Q: How can an antibody grip a helical surface where isoleucines and leucines lie among lysines, an aspartate and exposed loop backbone? Covering the greasy parts risks burying polar groups without partners.

The target is a DUF2489 domain-containing protein from Gammaproteobacteria: MNASERKNITNLAQKIIDGSINIIEGCRQISSLKIEKEMRDNSDFLIIRGFESETDEYPLGIVRKNYNQESLRKLDKEIMTYLNESKPVILEACKNLIKKYGNSNV

The starting antibody Fv is: VH: EVQLQQSGAEVVRSGASVKLSCTASGFTFDELFIHWVKQRPEKGLEWIGWILGPDRTNYVPKFQGKATMTADTSSNTAYLQLSSLTSEDTAVYYCNAMFQDGLKPEDYWGQGTLVTVSA VL: DIVMTQSQKFMSTSVGDRVSITCKASQNIGNDLAWYQQKPGQSPKLMIYSASSRHTGVPDRFTGSGSGTDFTLTISNMQSEDLADYFCQQRFDTPSTFGAGTKLELK

Structure prediction before any mutation:
């Protein structure tokens, strides 16, 4: 895995933890990375891919205008329950990715 | 309720060092990044870096060597040390915690600490 | 680093006016833009995230728009409590960077 790929992973992981990107979109972007071996074999990537799989139908961004407001309220309520349960595990996975692939050392 | 309380204003001589503190309440320090931000008049806001728990740090390159971030998890306090001070270091320094609550960002800032570097 | 440019340093306005503050990014940042409000002696306060989403408790008169490189914060029906310094911030890439600010003043 090259330096550009490592920077991309750690940038996305940091943005998820500090809320600069919403957690569903962040995990979608991590899951779309072309890092076949790590995506298959690393438990933190497996956790993130599992979360992405469970949330892949949830509407984000411009596609939300294709839904009526009552449907969006129902979807948002359902996803919030799942997020509250999943967030600690996803954040831990993101911290582990930063630890493994980040530029460490002072 | 999340709160970040920063140490008081400092007047320090050029060439000296200063250590600023940021004490968090309403969350466990090792769960969230604590960011440090420098604000000068006319220069805007600049990220210095972040600390996660006592042992993970990341510095924006221009602050490497200038800034040292540490933390004491028992007192839920983060520290920013600035070394070899010059007039360019005169600024307000903020600590900041950002995280997601559900899908929405939450953003908390300390009140800021003014550092004034004198000749 | 991504440079965020706010070309208007000061804007004179009156209560009830519609005010538009602009921000330009030096590269495409999608919608990864936030707007902050800062009053004298206070820390920054998040107003808009993701270019157009209002943060909790922000009045409807604050509207964020734009994507890519050109972004606008619009305040309709300007109120005296809206007099402040306004900064844009890109959250697209590290290090995150801010515009220099636009200060609203009473005419």
């Amino acid at each position: 895995m090259n330096a550009s790929e490592r920077k991309n992973i750690t940038n996305l992981a940091q943005k998820i933890i500090d809320g600069s990107i919403n957690i569903i979109e962040g995990c979608r972007q991590i899951s779309s990375l072309k890092i076949e071996k790590e995506m298959r074999d690393n438990s933190d990537f497996l956790i993130i891919r599992g979360f992405e799989s469970e949330t892949d139908e949830y509407p984000l961004g411009i596609v939300r205008k294709n839904y009526n407001q009552e449907s969006l309220r129902k979807l948002d309520k359902e996803i919030m329950t799942y997020l509250n349960e999943s967030k600690p595990v996803i954040l831990e996975a993101c911290k582990n990715l930063i630890k493994k692939y980040g530029n460490s050392n002072v | 309720e999340v709160q970040l309380q920063q140490s008081g204003a400092e007047v320090v001589r050029s060439g000296a060092s200063v250590k600023l503190s940021c004490t968090a309440s309403g969350f466990t320090f090792d769960e969230l990044f604590i960011h440090w931000v420098k604000q000068r008049p006319e220069k805007g806001l600049e990220w210095i870096g972040w600390i996660l728990g006592p042992d993970r740090t990341n510095y924006v390159p221009k602050f490497q060597g200038k800034a040292t971030m540490t933390a004491d998890t028992s007192s839920n306090t983060a520290y920013l040390q600035l070394s070899s001070l010059t007039s360019e270091d005169t600024a307000v320094y903020y600590c900041n915690a950002m995280f997601q609550d559900g899908l929405k960002p939450e953003d908390y800032w300390g009140q800021g600490t003014l550092v004034t570097v004198s000749a | 680093d991504i440079v965020m440019t706010q070309s208007q340093k000061f804007m004179s306005t009156s209560v009830g006016d519609r005010v538009s503050i602009t921000c330009k990014a030096s590269q495409n940042i999608g919608n990864d833009l936030a707007w902050y409000q800062q009053k004298p002696g206070q820390s920054p306060k998040l107003m808009i995230y993701s270019a157009s989403s209002r943060h909790t408790g922000v009045p409807d008169r604050f509207t964020g728009s734009g994507s890519g490189t050109d972004f606008t914060l619009t305040i309709s029906n300007m109120q005296s409590e809206d007099l402040a310094d306004y900064f844009c911030q890109q959250r697209f890439d590290t290090p995150s960077t801010f515009g220099a600010g636009t200060k609203l003043e009473l005419k």

A: Shape and polarity have to be matched together. All structures and binding effects here are computed predictions, plausible guesses rather than measurements. Numbering is sequential along each chain; antibody residues carry VH or VL, and all others belong to the target. Each round is compared with the parent sequence, the best design so far.

Q: Rate VH Leu103Met/Pro105Leu: helps, hurts, or neutral?

A: It is predicted to hurt badly. In the parent's CDR-H3, VH Leu103 rests against Asn22, Ile24, Tyr58 and Leu83, and VH Pro105 against Gly19. The variant has no reliable pose. Losing both a branched side chain and proline's rigidity may unsettle the loop.

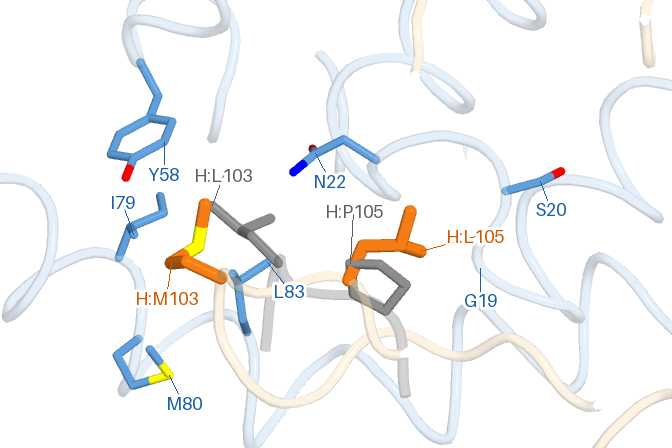
VH Leu103Met/Pro105Leu near Gly19, Tyr58 and Leu83, with old side chains gray, new ones orange and target residues blue. In every panel, a dashed line is a polar contact in that particular model; the description keeps to bonds found in a majority of the models.

Q: Does the VL Gly30Asn/Phe92Asp variant lose affinity?

A: No, it gains predicted affinity and becomes the parent sequence. VL Phe92 offers Lys15 a backbone hydrogen bond; aspartate instead forms a salt bridge with that lysine and a backbone bond to Asn11. VL position 30 makes no steady contact either way, though its contribution cannot be separated.

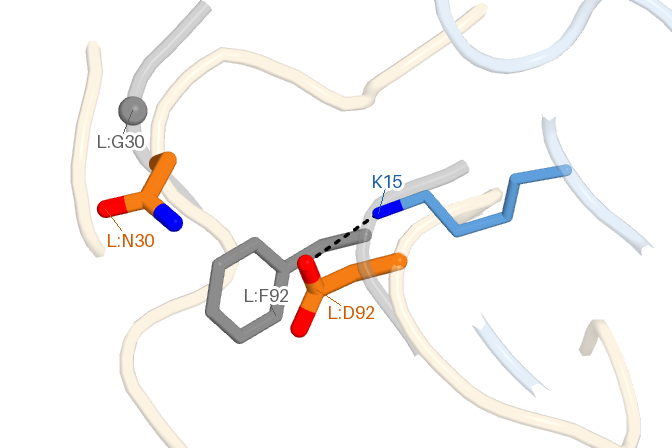
VL Gly30Asn/Phe92Asp with Lys15.

Q: How would you describe the impact of VL Asp92Ser?

A: Negligible in the prediction, so aspartate stays. Serine only grazes Asn11 and Lys15, while VH Pro105 regains contact with Gly19. The salt bridge appears dispensable.

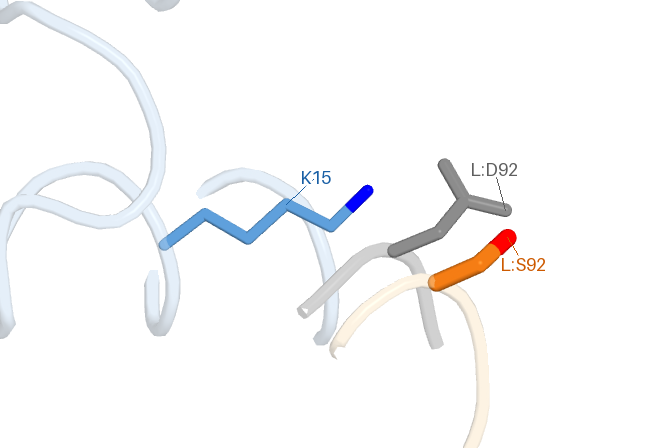
VL Asp92Ser with Lys15.

Q: Is binding diminished in the VH Phe33Tyr variant?

A: Yes, predicted binding is diminished. This CDR-H1 phenylalanine covers Gln14, Ile17 and Asp18. Tyrosine adds a hydrogen bond to Gln14, but those from VH Asp30 to Lys95 and VL Thr94 to Asn11 disappear. Accommodating the hydroxyl may shift the wider interface.

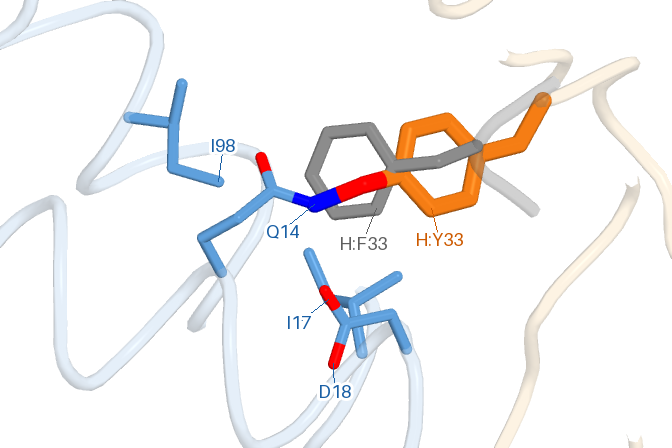
VH Phe33Tyr with Gln14, Ile17 and Asp18.

Q: Does VH Leu103Phe/VL Asp32Asn help, hurt, or neither?

A: It hurts modelled binding. Phenylalanine reaches further, adding Ile23, Ile79 and Met80, but VL positions 32 and 92 both lose their salt bridges to Lys15, and VH Phe33 leaves Asp18. More contact in one patch need not improve the whole, and either substitution could be responsible.

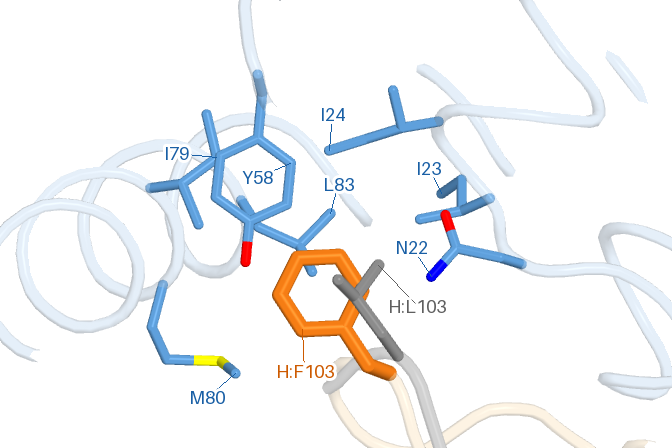
VH Leu103Phe among Ile24, Tyr58, Met80 and Leu83.

Q: Does VH Phe99Tyr/VL Asp93Ser cost affinity?

A: Yes, a loss is predicted. The parent joins the backbones of VH Phe99 and Asp18 by a hydrogen bond and pairs VL Asp93 with Lys7. Serine removes that negative charge, but the variant cannot be placed confidently, so the cause stays open.

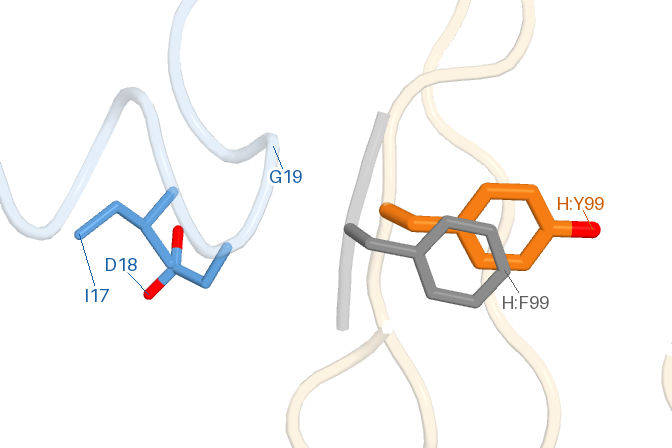
VH Phe99Tyr beside Ile17, Asp18 and Gly19.

Q: What is the impact of VH Leu32Phe/VL Asp93Tyr?

A: Strongly negative, by the prediction. VH Leu32 only brushes Ile17, while VL Asp93 supplies the charge facing Lys7. No dependable complex emerges; added bulk, lost charge or both could matter.

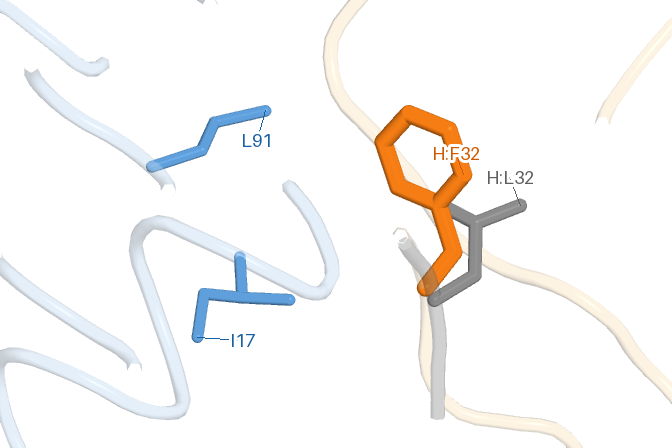
VH Leu32Phe with Ile17 and Leu91.

Q: Is binding diminished by VH Phe99Gly?

A: No, computed binding is enhanced, and glycine is carried forward. The backbone bond to Asp18 survives, and VH His35 gains a hydrogen bond to the same aspartate. Removing the ring may let the loop settle around it.

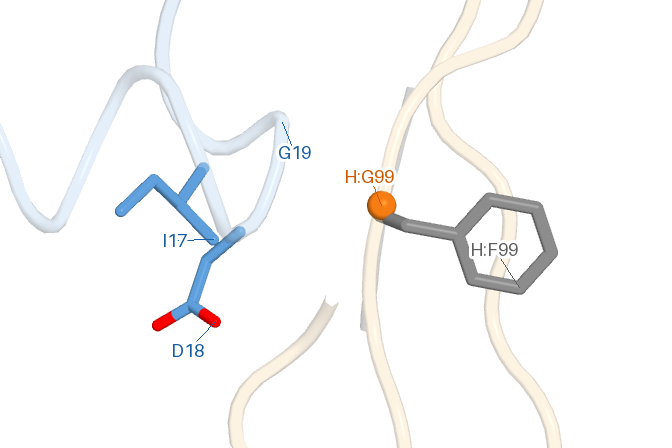
VH Phe99Gly beside Ile17, Asp18 and Gly19.

Q: Rate VH Gly53Glu: helps, hurts, or neutral?

A: Neutral as modelled, so the parent sequence stands. This CDR-H2 glycine has no steady contact. Glutamate merely skims Lys95 without forming a salt bridge, and the bond from VH His35 to Asp18 is lost.

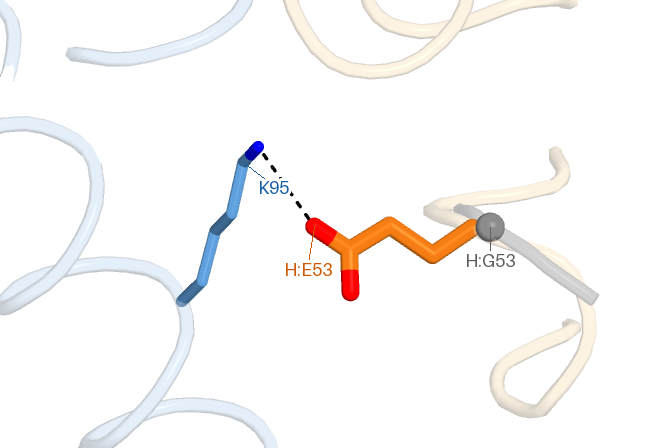
VH Gly53Glu with Lys95.

Q: Does the VH Gly102Arg/VL Thr94Gln variant lose affinity?

A: Yes, a large loss is expected. VH Gly102 lightly touches Ile23, Met80 and Leu83, as VL Thr94 does Lys7, Asn11 and Gln14. A long, charged arginine may suit that greasy patch poorly, but with paired substitutions and no trustworthy pose, this is conjecture.

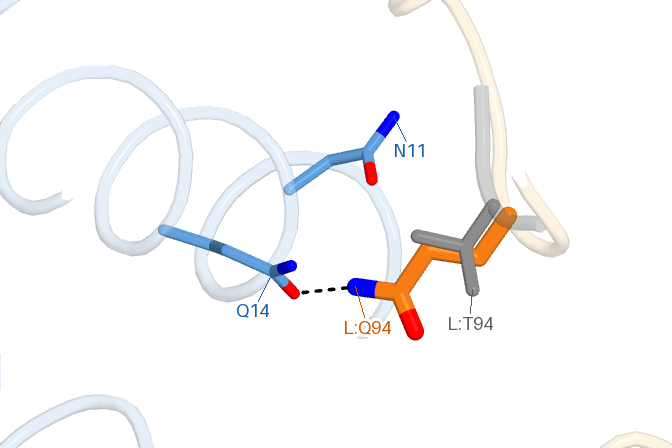
VL Thr94Gln with Asn11 and Gln14.

Q: How would you describe the impact of VH Gly99Thr/Leu103Trp?

A: Very negative in the prediction. Both substitutions enlarge CDR-H3, one at the backbone bond to Asp18 and the other where leucine meets Asn22, Ile24, Tyr58 and Leu83. Crowding is plausible, but the variant's placement is too uncertain to show it.

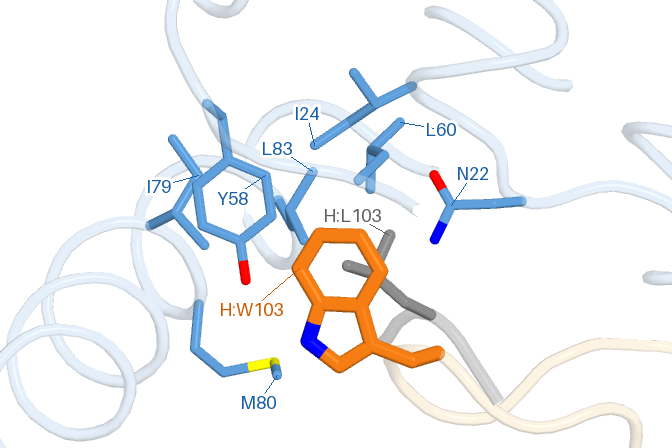
VH Leu103Trp among Asn22, Ile24, Tyr58 and Leu83.

Q: Is binding diminished in the VL Asp32Val variant?

A: No, predicted binding is enhanced, and valine joins the parent sequence. This CDR-L1 position trades its salt bridge with Lys15 for packing against Ser20. Contacts also lapse from VH His35 to Asp18, VH Arg56 to Lys99 and VH Leu103 to Ile24, so contacts alone explain little. Valine may be cheaper to bury than a carboxylate, which must shed tightly held water.

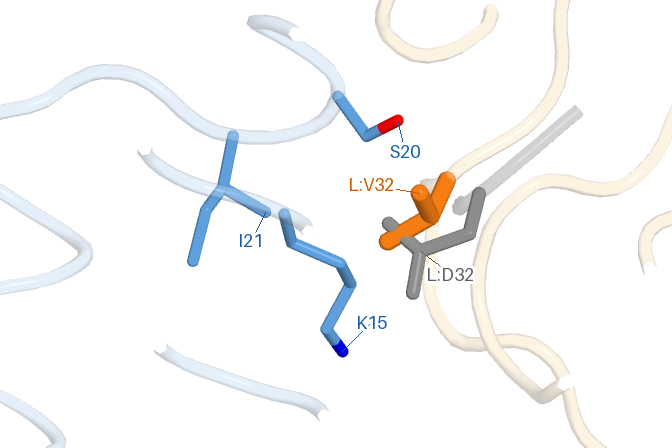
VL Asp32Val with Lys15, Ser20 and Ile21.

Q: Rate VH Leu52Met: helps, hurts, or neutral?

A: Neutral as computed, so leucine stays. Both side chains lie against Lys95, which seems to accept either nonpolar shape.

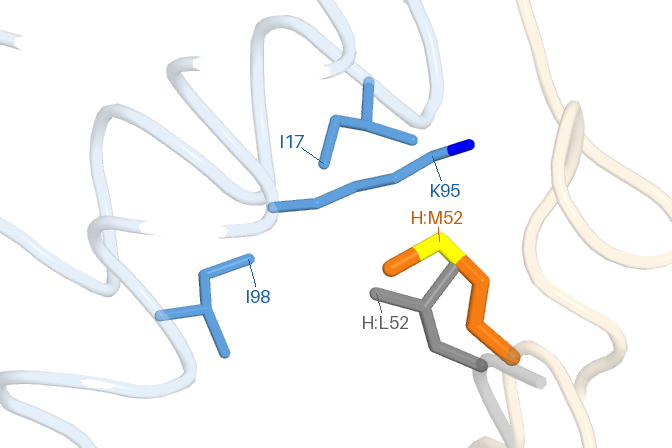
VH Leu52Met with Ile17, Lys95 and Ile98.

Q: Does the VL Pro95Tyr variant lose affinity?

A: No, predicted affinity is about the same, and proline is kept. Neither residue holds a steady contact with the target. The salt bridge from VL Asp93 to Lys7 drops out at no evident cost, which cautions against blaming earlier losses on that charge alone.

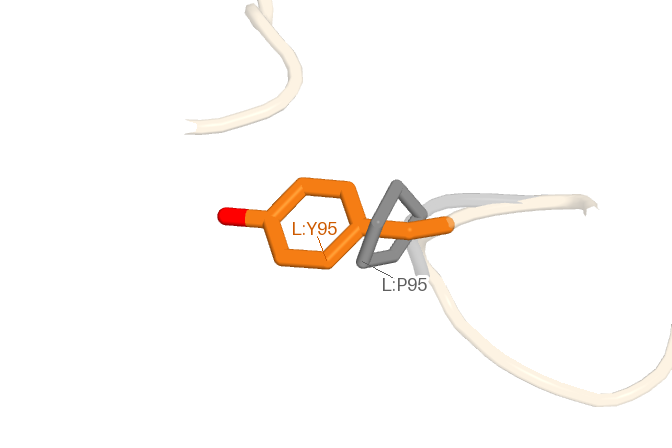
VL Pro95Tyr, with no target residue close enough to be drawn.

Q: What is the impact of VH Gly99Asn?

A: Negative, as modelled. Glycine's backbone bond to Asp18 gives way to glancing contact with Asp18 and Lys87. Asparagine may favor a loop shape that fits less well.

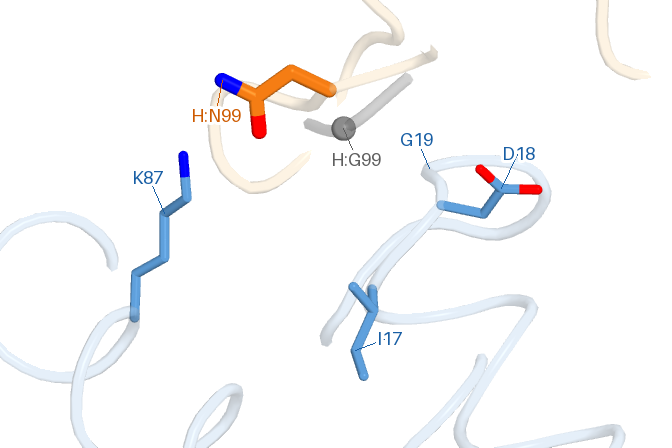
VH Gly99Asn with Ile17, Asp18, Gly19 and Lys87.

Q: Is binding diminished by VH Phe33Val/VL Arg91Leu?

A: Yes, computed binding is greatly diminished. Valine is much smaller than the ring covering Gln14, Ile17 and Asp18, and leucine replaces a long, charged side chain beside Ser20. Without a credible pose, the two effects cannot be disentangled.

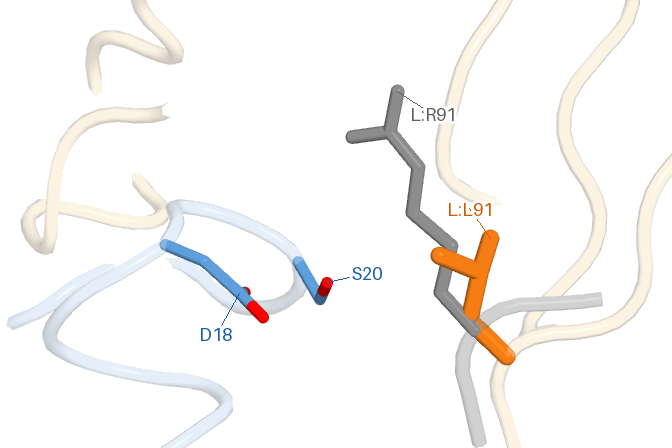
VL Arg91Leu near Asp18 and Ser20, with the variant laid onto the parent's pose.

Q: Rate VH Gly99Tyr: helps, hurts, or neutral?

A: It is predicted to hurt. The backbone bond to Asp18 is lost, and tyrosine only skims Ile17, Asp18 and Gly19. Phenylalanine keeps that bond yet also trails glycine, so the advantage probably lies in glycine's small size or flexibility.

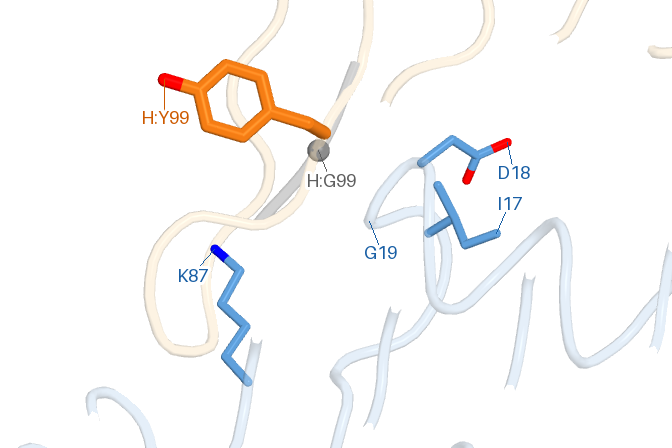
VH Gly99Tyr with Ile17, Asp18, Gly19 and Lys87.

Q: Does the VH Gly53Glu/Gln100Phe variant lose affinity?

A: No, it gains predicted affinity and becomes the parent sequence. VH Gln100 hydrogen-bonds to the backbones of Ile16, Ile21 and Ile23. Phenylalanine gives up those bonds, keeps the one from its own backbone to Lys87, and nestles among Ile16, Ile17, Gly19, Ile23, Lys87 and Leu91. VH Leu103 also regains Ile24. VH Glu53 makes no steady contact and is neutral alone in an earlier parent, so burying the ring is the likelier source of the gain.

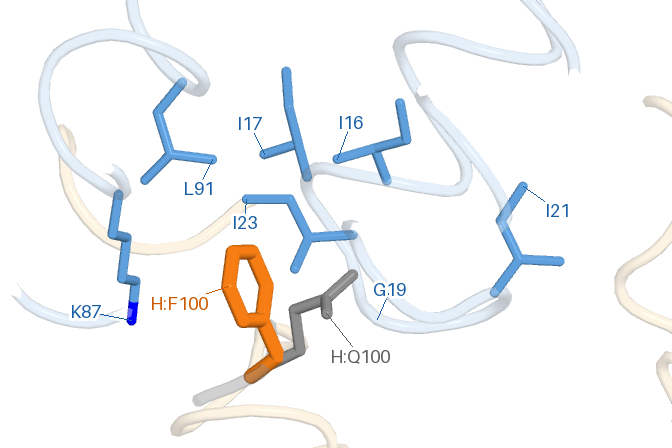
VH Gln100Phe among Ile16, Ile17, Ile23, Lys87 and Leu91.

Q: Which design is best overall?

A: The one combining VH Gly53Glu/Phe99Gly/Gln100Phe with VL Gly30Asn/Asp32Val/Phe92Asp. It is predicted to bind far better than the start, with a confidently modelled interface.

Its sequence is: VH: EVQLQQSGAEVVRSGASVKLSCTASGFTFDELFIHWVKQRPEKGLEWIGWILEPDRTNYVPKFQGKATMTADTSSNTAYLQLSSLTSEDTAVYYCNAMGFDGLKPEDYWGQGTLVTVSA VL: DIVMTQSQKFMSTSVGDRVSITCKASQNINNVLAWYQQKPGQSPKLMIYSASSRHTGVPDRFTGSGSGTDFTLTISNMQSEDLADYFCQQRDDTPSTFGAGTKLELK

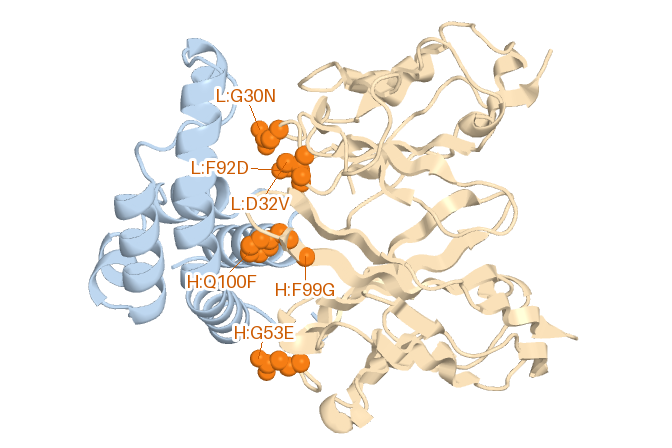
The whole final complex, with the target pale blue, the antibody pale orange and side chains that differ from the start as orange spheres.

Q: What does this target want from a binder?

A: The predictions favor a nonpolar CDR-H3, with phenylalanine at VH 100 among the isoleucines and Leu91, leucine at VH 103 against Ile24, Tyr58 and Leu83, and glycine at VH 99. Beside it, VH Phe33 covers Gln14, Ile17 and Asp18, VH Trp50 bonds to Gln14, and leucine or methionine at VH 52 meets Lys95. Valine is preferred to aspartate at VL 32, beside Ser20. VL Asp92 and VL Asp93 pair with Lys15 and Lys7, though neither salt bridge looks essential.

The predictions disfavor tyrosine at VH 33 and asparagine or an aromatic ring at VH 99. Extra bulk at VH 102 or 103 also looks risky, although that evidence comes only from paired substitutions.